A binder for this peptidylprolyl isomerase from Metakinetoplastina faces two kinds of chemistry at one site: a cluster of aromatic side chains, and surrounding loops that mix nonpolar residues with exposed backbone. Covering the nonpolar surface releases water, but any polar group buried along with it needs a new hydrogen-bond partner. All structures and binding outcomes here are computed predictions, and none comes from an experiment.

Target: MSRNDCVMMDKIIEGDGKTIPRQGSIVTLDYVGYLPDGRKFDSTIERGKPFVFRVGCGEVIKGWDEGIVQMSKGERSRLTMPPSLAFGSTGFPGIIPPNTVIVFEVTLLDVV

Starting antibody Fv: VH: QVQLVQSGAEVKKPGASVKVSCKASGYLSKKGSMHWVRQAPGQGLEWMGRILFPFDMIKYAPRLQDRVTMTRDTSTSTVYMELSSLRSEDTAVYYCARQTLSEKDDSFVWGQGTTVTVSS VL: DVVMTQSPLSLPVTLGQPASISCKSSQSLVNSAGNTYLNWFQQRPGQSPRRLIYKASNRDSGVPDRFSGSGSGTDFTLKISRVEAEDVGVYYCMQSLHILSTFGQGTRLEIK

Predicted structure:
């Protein structure tokens, strides 16, 4: 049965409302990823380097491809995604358990 | 299937650094990890660390963490492993290995290996 | 660190006879969903390793059915029902549940 699985997005800081990524855009983000219990599993802030990728092209988890195209430059949002849009039933052994909801706080720094 | 092609053999002196590349070709899943594993002559496999995709989260073996750096160039699908302050015991074959962890594709593919020889 | 201990370290076998390799881990390799993260690799002389078994008992693609894996928790076994000449090589177990992966010492299989 098909479910209406989607990324839940909660805006924290407004972006410019006009510079919005499209499929194929190169985006630069800061993010922190959280497990449901609040533990961080990744942070660009702790690494000191923003993350860069091509959106909408399957270079990242589905929840990012679906969520980032809804943001504008400068926006910070909380993206909550079901396992089907994140790491599924396999998870990442040692880091993300199977069938786990994942939360990211994402700041869209640049769109090219 | 994904193939991994590593850079060529290196001969280095103690105290130098070496940077080995691992380029993925063919189909490449974005979810998974790239491991680096080395094997000294006549010895077993030693896990050095990994980069997790799609993130740049990296985990190093504690014995090597002060000397090893792993990086990724997304535009060329290439992962690099750099080992600094080389010693004679770093003489080994260095492998990259790609682990894919999707529900449709659970695979573990190895590169051909890169021989690094450290001698005076 | 999770220590992986293989036995025997050297395994001479007569062609056509069975072979059995033990791997013991210092910590459980079972996650909260009941999956076991134990891999078996084969390294033929002069070649890169190749995976034979994942999640303790699943044969990888293209691996002959004479290879089988069993066990859970901390005790694991790789069996070859009938050893063939092409099976000569070194066999490694590897755990991938914990944040730092580790290999066993290897078991050298030779035809006697």
């Amino acid at each position: 049965m098909s479910r209406n699985d989607c990324v839940m997005m909660d805006k924290i800081i407004e972006g410019d409302g006009k510079t919005i990524p499209r499929q194929g855009s190169i985006v630069t983000l800061d993010y922190v990823g959280y497990l449901p219990d609040g533990r961080k599993f990744d942070s660009t802030i702790e690494r000191g380097k923003p993350f860069v990728f091509r959106v909408g092209c399957g270079e990242v988890i589905k929840g990012w491809d679906e969520g980032i195209v809804q943001m504008s430059k400068g926006e910070r949002s909380r993206l909550t995604m079901p396992p089907s849009l994140a790491f599924g039933s396999t998870g990442f052994p040692g880091i993300i358990p199977p069938n786990t909801v994942i939360v990211f706080e994402v700041t869209l720094l640049d769109v090219v | 299937q994904v193939q991994l092609v590593q850079s060529g053999a290196e001969v280095k002196k103690p105290g130098a650094s070496v940077k080995v590349s691992c380029k993925a070709s063919g189909y490449l899943s974005k979810k998974g990890s790239m491991h680096w594993v080395r094997q000294a002559p006549g010895q077993g496999l030693e896990w050095m660390g990994r980069i997790l995709f799609p993130f740049d989260m990296i985990k190093y073996a504690p014995r090597l963490q002060d000397r090893v750096t792993m990086t990724r160039d997304t535009s060329t699908s290439t992962v690099y492993m750099e080992l600094s302050s080389l010693r004679s015991e770093d003489t080994a074959v260095y492998y990259c290995a790609r682990q894919t962890l999707s529900e449709k594709d659970d695979s573990f593919v190895w590169g051909q290996g890169t021989t690094v020889t450290v001698s005076s | 660190d999770v220590v992986m201990t293989q036995s025997p370290l050297s395994l001479p076998v007569t062609l056509g006879q069975p072979a059995s390799i033990s791997c013991k881990s210092s910590q459980s390799l079972v996650n909260s969903a009941g999956n076991t993260y134990l891999n078996w690799f084969q390294q033929r002389p002069g070649q890169s390793p190749r995976r034979l078994i994942y999640k303790a008992s699943n044969r990888d693609s293209g691996v002959p059915d004479r290879f089988s894996g069993s066990g859970s928790g901390t005790d694991f076994t790789l069996k070859i029902s009938r050893v063939e000449a092409e099976d000569v090589g070194v066999y490694y177990c590897m755990q991938s549940l914990h944040i730092l992966s580790t290999f066993g010492q290897g078991t050298r299989l030779e035809i006697k």

HC and LC mark the binder's heavy and light chains, each numbered sequentially; residues without a prefix belong to the target. Each trial is compared with the baseline, the best design up to that point.

## Trial 1

With HC Leu52→Ile and LC Ile99→Val, the modelled complex seems more tightly bound, and both substitutions are kept. HC Ile52 lies against Phe92 and Ile95, as the leucine does. LC Ile99 only grazes Gly94, whereas the valine settles against Ile95. A better nonpolar fit around Ile95 is plausible, though neither substitution is tested alone.

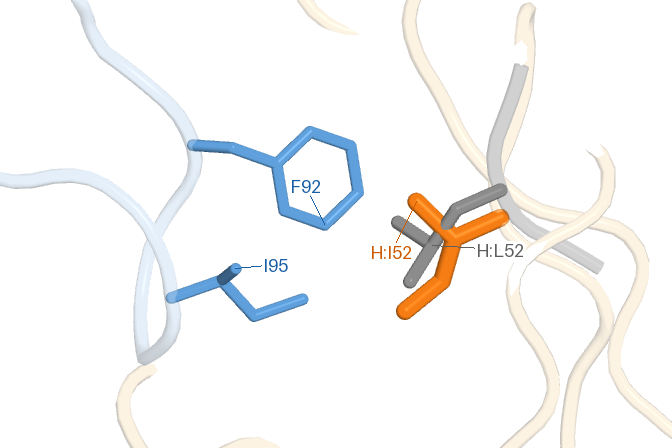
HC Leu52→Ile beside Phe92 and Ile95, with the old side chain gray, the new one orange and target residues blue. Throughout, dashed lines are the polar contacts of just the one model drawn; the text follows the consensus of the predictions, so the two can differ.

## Trial 2

The next variant carries HC Lys30→Pro and LC Ser96→Thr, and the predicted effect on binding is stabilizing. The lysine has no lasting partner, while proline rests on Glu59 and Val60. LC 96 stays at the fringe of Pro93, and HC Lys31 shifts its hydrogen bonding from Thr90 and Gly91 to the Ala86 backbone. Proline may both add packing and stiffen its loop. The pair joins the baseline.

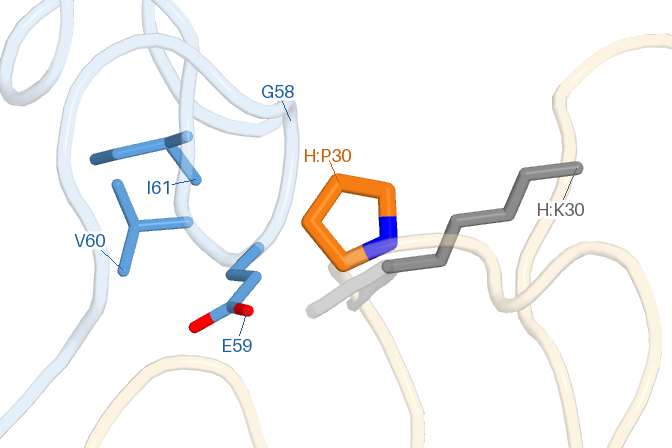
HC Lys30→Pro near Glu59 and Val60, with the old binder laid onto the new pose.

## Trial 3

The computed affinity with HC Pro30→Thr, HC Gly32→Met and LC Ala33→Asp trails that of the baseline. Threonine keeps Val60 and trades Glu59 for Ile61, the bulky methionine still only skims Phe92, and LC 33 remains on Pro98. HC Leu101 also comes off Phe92. That loss or a more flexible loop could be responsible, and the set is dropped.

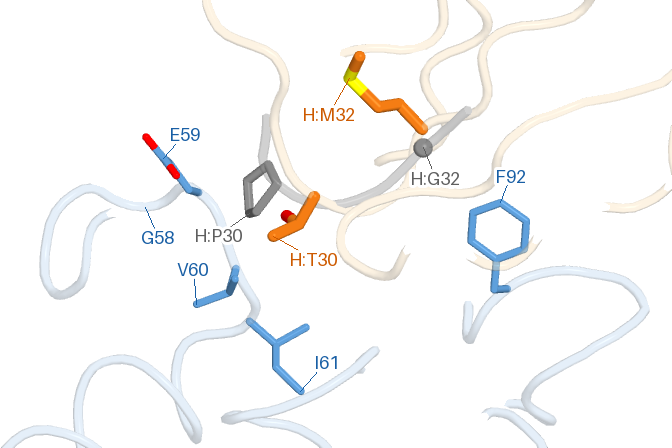
HC Pro30→Thr and HC Gly32→Met with Glu59, Val60, Ile61 and Phe92.

## Trial 4

With HC Phe55→Leu, HC Met57→Leu and HC Leu101→Glu applied, binding is expected to be greatly reduced, so the baseline stands. There, HC Phe55 contacts Tyr31, Phe41, Asp42 and Phe87; HC Met57 covers Phe41, Asp42 and Ile95; and HC Leu101 meets Phe92 and Pro93. The variant cannot be placed reliably, so its contacts are unknown. Altering three nonpolar side chains at once probably sacrifices too much packing.

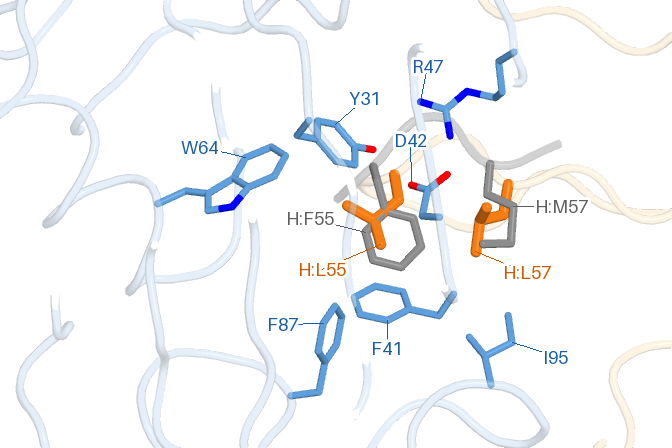
HC Phe55→Leu and HC Met57→Leu with Tyr31, Phe41, Asp42, Phe87 and Ile95.

## Trial 5

Pairing HC Phe55→Leu with HC Gln99→Leu seems to diminish predicted affinity sharply, and neither is kept. Again no dependable pose emerges. HC Gln99 has no persistent target contact, so suspicion falls on the substitution shared with the previous trial: leucine probably cannot replace a broad, flat ring among the target's aromatics. An effect of HC Leu99 within the antibody remains possible.

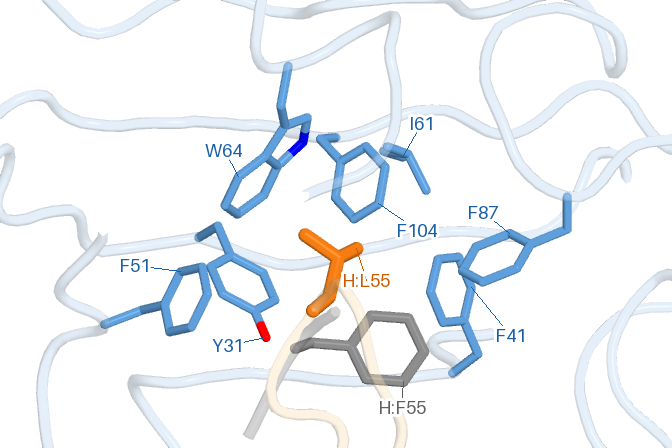
HC Phe55→Leu among Tyr31, Phe41, Trp64, Phe87 and Phe104.

## Trial 6

The binder carrying HC Lys31→Arg and HC Leu101→Gln underperforms the baseline in predicted binding and is set aside. Arginine preserves the contacts with Ile61 and Phe87, moving its hydrogen bond from the Ala86 backbone to that of Phe87. Glutamine exchanges leucine's packing against Phe92 and Pro93 for glancing contacts, which looks the likelier cost: a polar amide is a poor match for those rings.

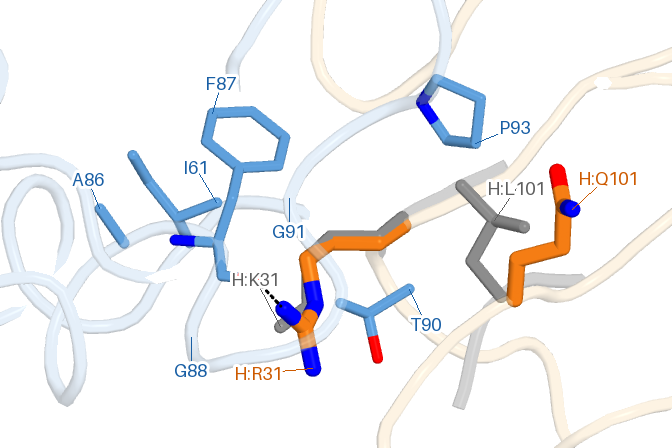
HC Lys31→Arg and HC Leu101→Gln with Ala86, Phe87, Thr90 and Pro93.

## Trial 7

With HC Lys31→Arg and HC Met57→Leu, the modelled complex seems more loosely bound, leaving the baseline unchanged. Arginine again bonds to the Phe87 backbone, but now loses Ile61. Leucine retains only Asp42, giving up Phe41 and Ile95. Methionine's longer, unbranched chain may span a gap that leucine cannot.

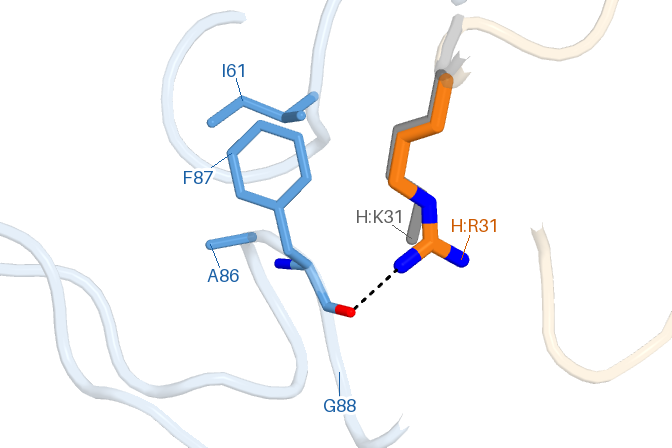
HC Lys31→Arg beside Ile61, Ala86, Phe87 and Gly88.

## Trial 8

Here the substitutions are HC Lys31→Arg, HC Gly32→Asp and LC Leu97→Ala, and together they are predicted to stabilize binding. All three carry forward. Arginine leaves Ile61 and Ala86, stays against Phe87 and bonds to the Gly91 backbone. HC 32 remains marginal to Phe92, and LC 97 keeps a main-chain hydrogen bond to Gly94 that needs no large side chain. Since arginine also appears in two poorer variants, its value seems to depend on context; the contacts do not clearly explain this gain.

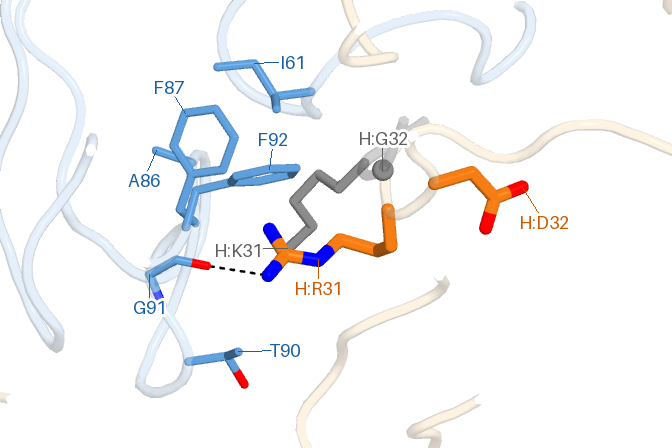
HC Lys31→Arg and HC Gly32→Asp with Phe87, Gly91 and Phe92.

## Trial 9

The computed affinity with LC Ser32→Gly and LC Tyr37→Gly falls far below the baseline's, and both are discarded. LC 32 only brushes Pro98 either way. Removing the tyrosine ring, however, ends its packing against Pro93, and the bond between LC Ala97 and Gly94 disappears too. Aromatic rings pair well with proline, and this one may hold the target loop in register with the light chain.

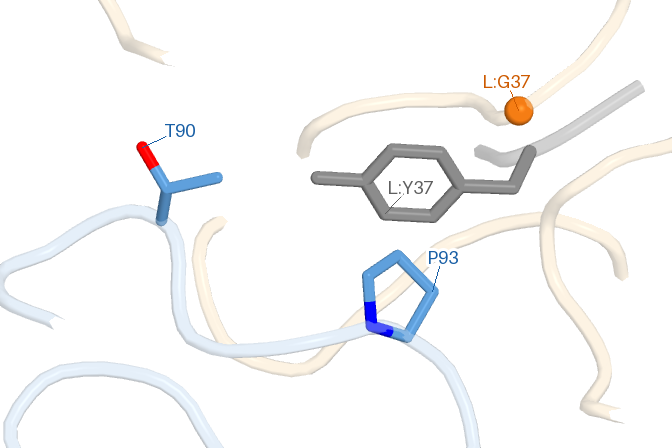
LC Tyr37→Gly beside Thr90 and Pro93.

## Trial 10

With HC Asp56→Ser and HC Glu103→Asp applied, predicted binding is roughly maintained, and the baseline stays. Serine keeps the contact with Phe51. HC Asp103 still bonds to Ser89 and adds hydrogen bonds to Thr90, while HC Met57 slips off Phe41. The changes may cancel, or the new bonds may offer little over those made with water.

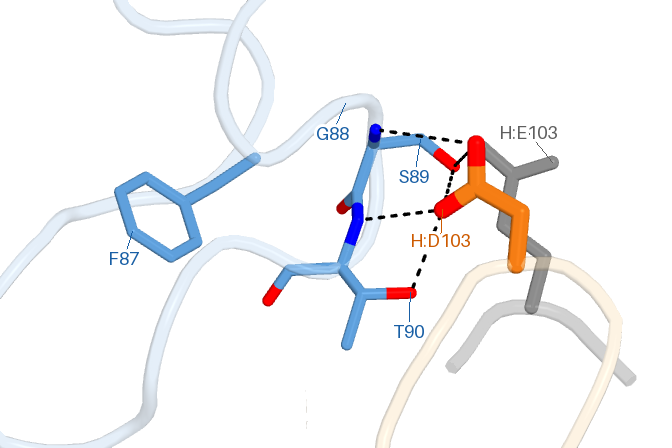
HC Glu103→Asp beside Ser89 and Thr90.

## Trial 11

Combining HC Met34→Phe with LC Asn31→Asp seems to enhance modelled affinity, and this becomes the baseline. LC 31 goes from skimming Pro98 to packing against it. HC 34 makes no stable target contact in either form, yet HC Pro30 gains Ile61 and HC Phe55 regains Phe41. The new phenylalanine could be adjusting the loops from beneath, though its share cannot be separated.

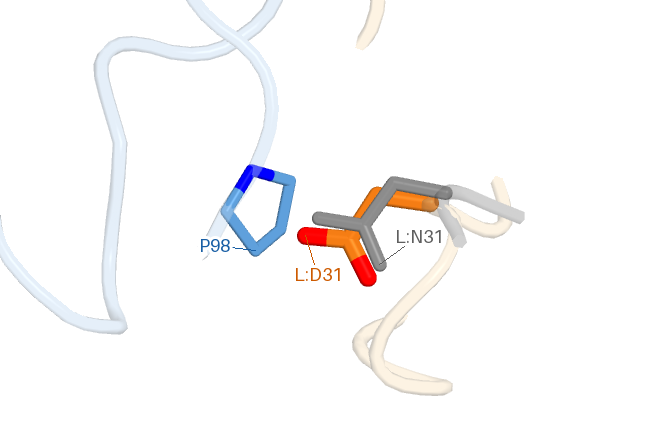
LC Asn31→Asp beside Pro98.

## Trial 12

The binder with HC Met57→Leu and HC Leu101→Gln is predicted to bind less well than the baseline and is not retained. Leucine once more loses Phe41 and Ile95, while glutamine holds Pro93 but releases Thr90. Both substitutions have accompanied losses before, which suggests a preference for reach at HC 57 and a nonpolar side chain at HC 101.

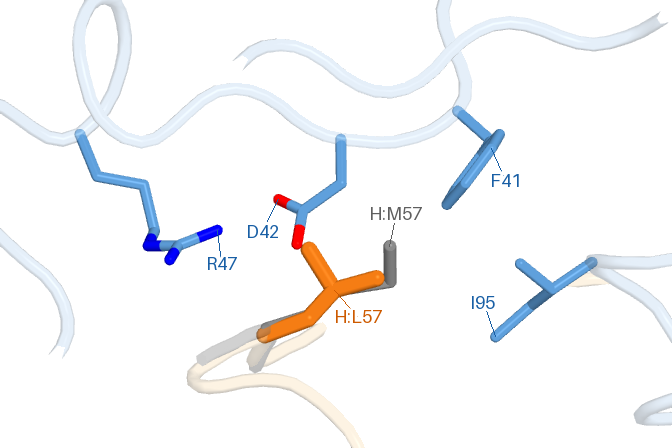
HC Met57→Leu with Phe41, Asp42, Arg47 and Ile95.

## Trial 13

With HC Arg31→His, HC Ser102→Gln and LC Ser32→Met, the computed complex seems more loosely bound, so none is adopted. Arginine bonds to the backbone at Phe87 and Gly91, whereas histidine hardly reaches that loop. The other two positions remain peripheral. The simplest reading is that these carbonyls need a long hydrogen-bond donor.

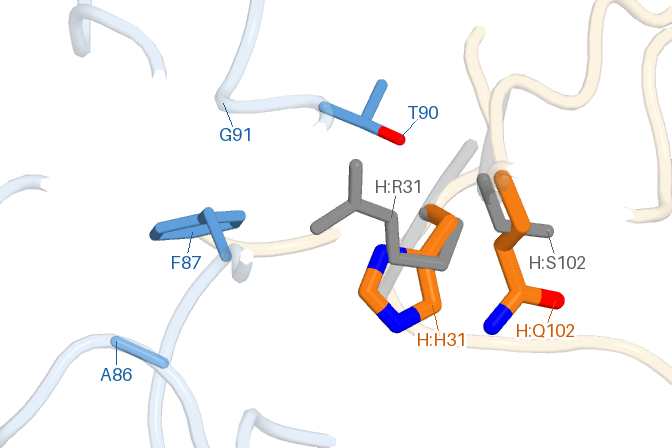
HC Arg31→His and HC Ser102→Gln with Ala86, Phe87, Thr90 and Gly91.

## Trial 14

This variant introduces HC Phe55→Tyr and LC His98→Asn, and the prediction is strongly destabilizing for binding. The ring keeps Phe104 but exchanges Phe41, Phe87 and Ile96 for Tyr31, Phe51 and Trp64. LC 98 loses only a faint contact with Gly94. The added hydroxyl may be hard to fit or costly to bury, displacing the ring. The baseline holds.

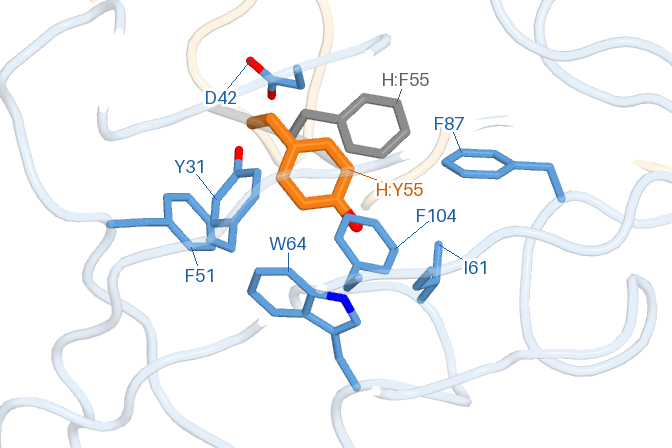
HC Phe55→Tyr among Tyr31, Phe51, Trp64, Phe87 and Phe104.

## Trial 15

The predicted affinity with HC Phe55→Tyr and HC Asp56→Gly trails the baseline's by a wide margin, and the pair is dropped. Tyrosine lies against Ile61 and Phe87, losing Phe41, Ile96 and Phe104, and its backbone takes over the bonds to Tyr31 and Arg47 from HC 56. Glycine forfeits the Arg47 salt bridge and the Phe51 packing. Serine is tolerated at HC 56 in trial 10, so tyrosine is the stronger suspect, though glycine may add to the cost.

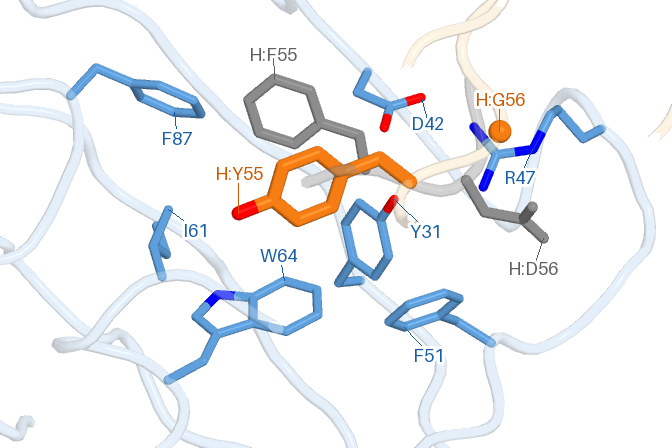
HC Phe55→Tyr and HC Asp56→Gly with Tyr31, Arg47, Phe51, Ile61 and Phe87.

## What the target wants

The best design is that of trial 11, with a confidently modelled interface and far better predicted binding than the start. It carries HC Lys30→Pro, HC Lys31→Arg, HC Gly32→Asp, HC Met34→Phe and HC Leu52→Ile, along with LC Asn31→Asp, LC Ser96→Thr, LC Leu97→Ala and LC Ile99→Val.

Final design: VH: QVQLVQSGAEVKKPGASVKVSCKASGYLSPRDSFHWVRQAPGQGLEWMGRIIFPFDMIKYAPRLQDRVTMTRDTSTSTVYMELSSLRSEDTAVYYCARQTLSEKDDSFVWGQGTTVTVSS VL: DVVMTQSPLSLPVTLGQPASISCKSSQSLVDSAGNTYLNWFQQRPGQSPRRLIYKASNRDSGVPDRFSGSGSGTDFTLKISRVEAEDVGVYYCMQTAHVLSTFGQGTRLEIK

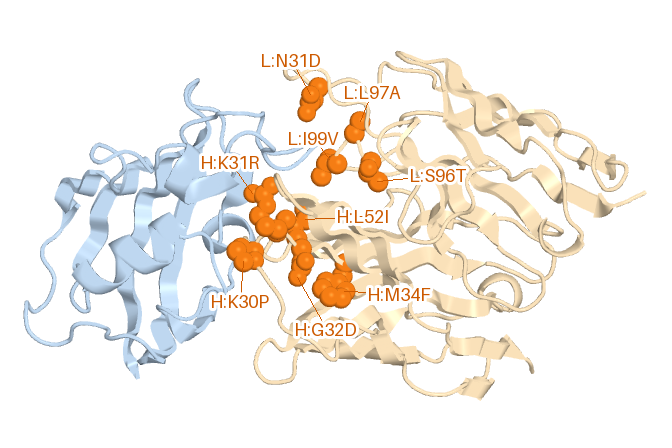
The final complex, with the target pale blue, the binder pale orange and side chains that differ from the start as orange spheres.

Because every trial combines substitutions, preferences at single positions are inferences. The predictions favor a nonpolar core from the second heavy-chain binding loop: phenylalanine at HC 55 among Phe41, Phe87 and Phe104, methionine at HC 57 spanning Phe41 and Ile95, and an aliphatic residue at HC 52 against Phe92 and Ile95.

Around this core, they favor proline at HC 30 beside Val60, a long donor at HC 31 for the target's backbone carbonyls, and HC Leu101 and LC Tyr37 against Pro93. A small side chain suffices at LC 97, whose backbone bonds to Gly94, and HC 56 and HC 103 appear to accept some polar alternatives.

The largest predicted losses accompany leucine or tyrosine at HC 55 and removal of the ring at LC 37. Leucine at HC 57, polar residues at HC 101 and histidine at HC 31 are also disfavored, and extra hydrogen bonds at the rim need not bring any gain.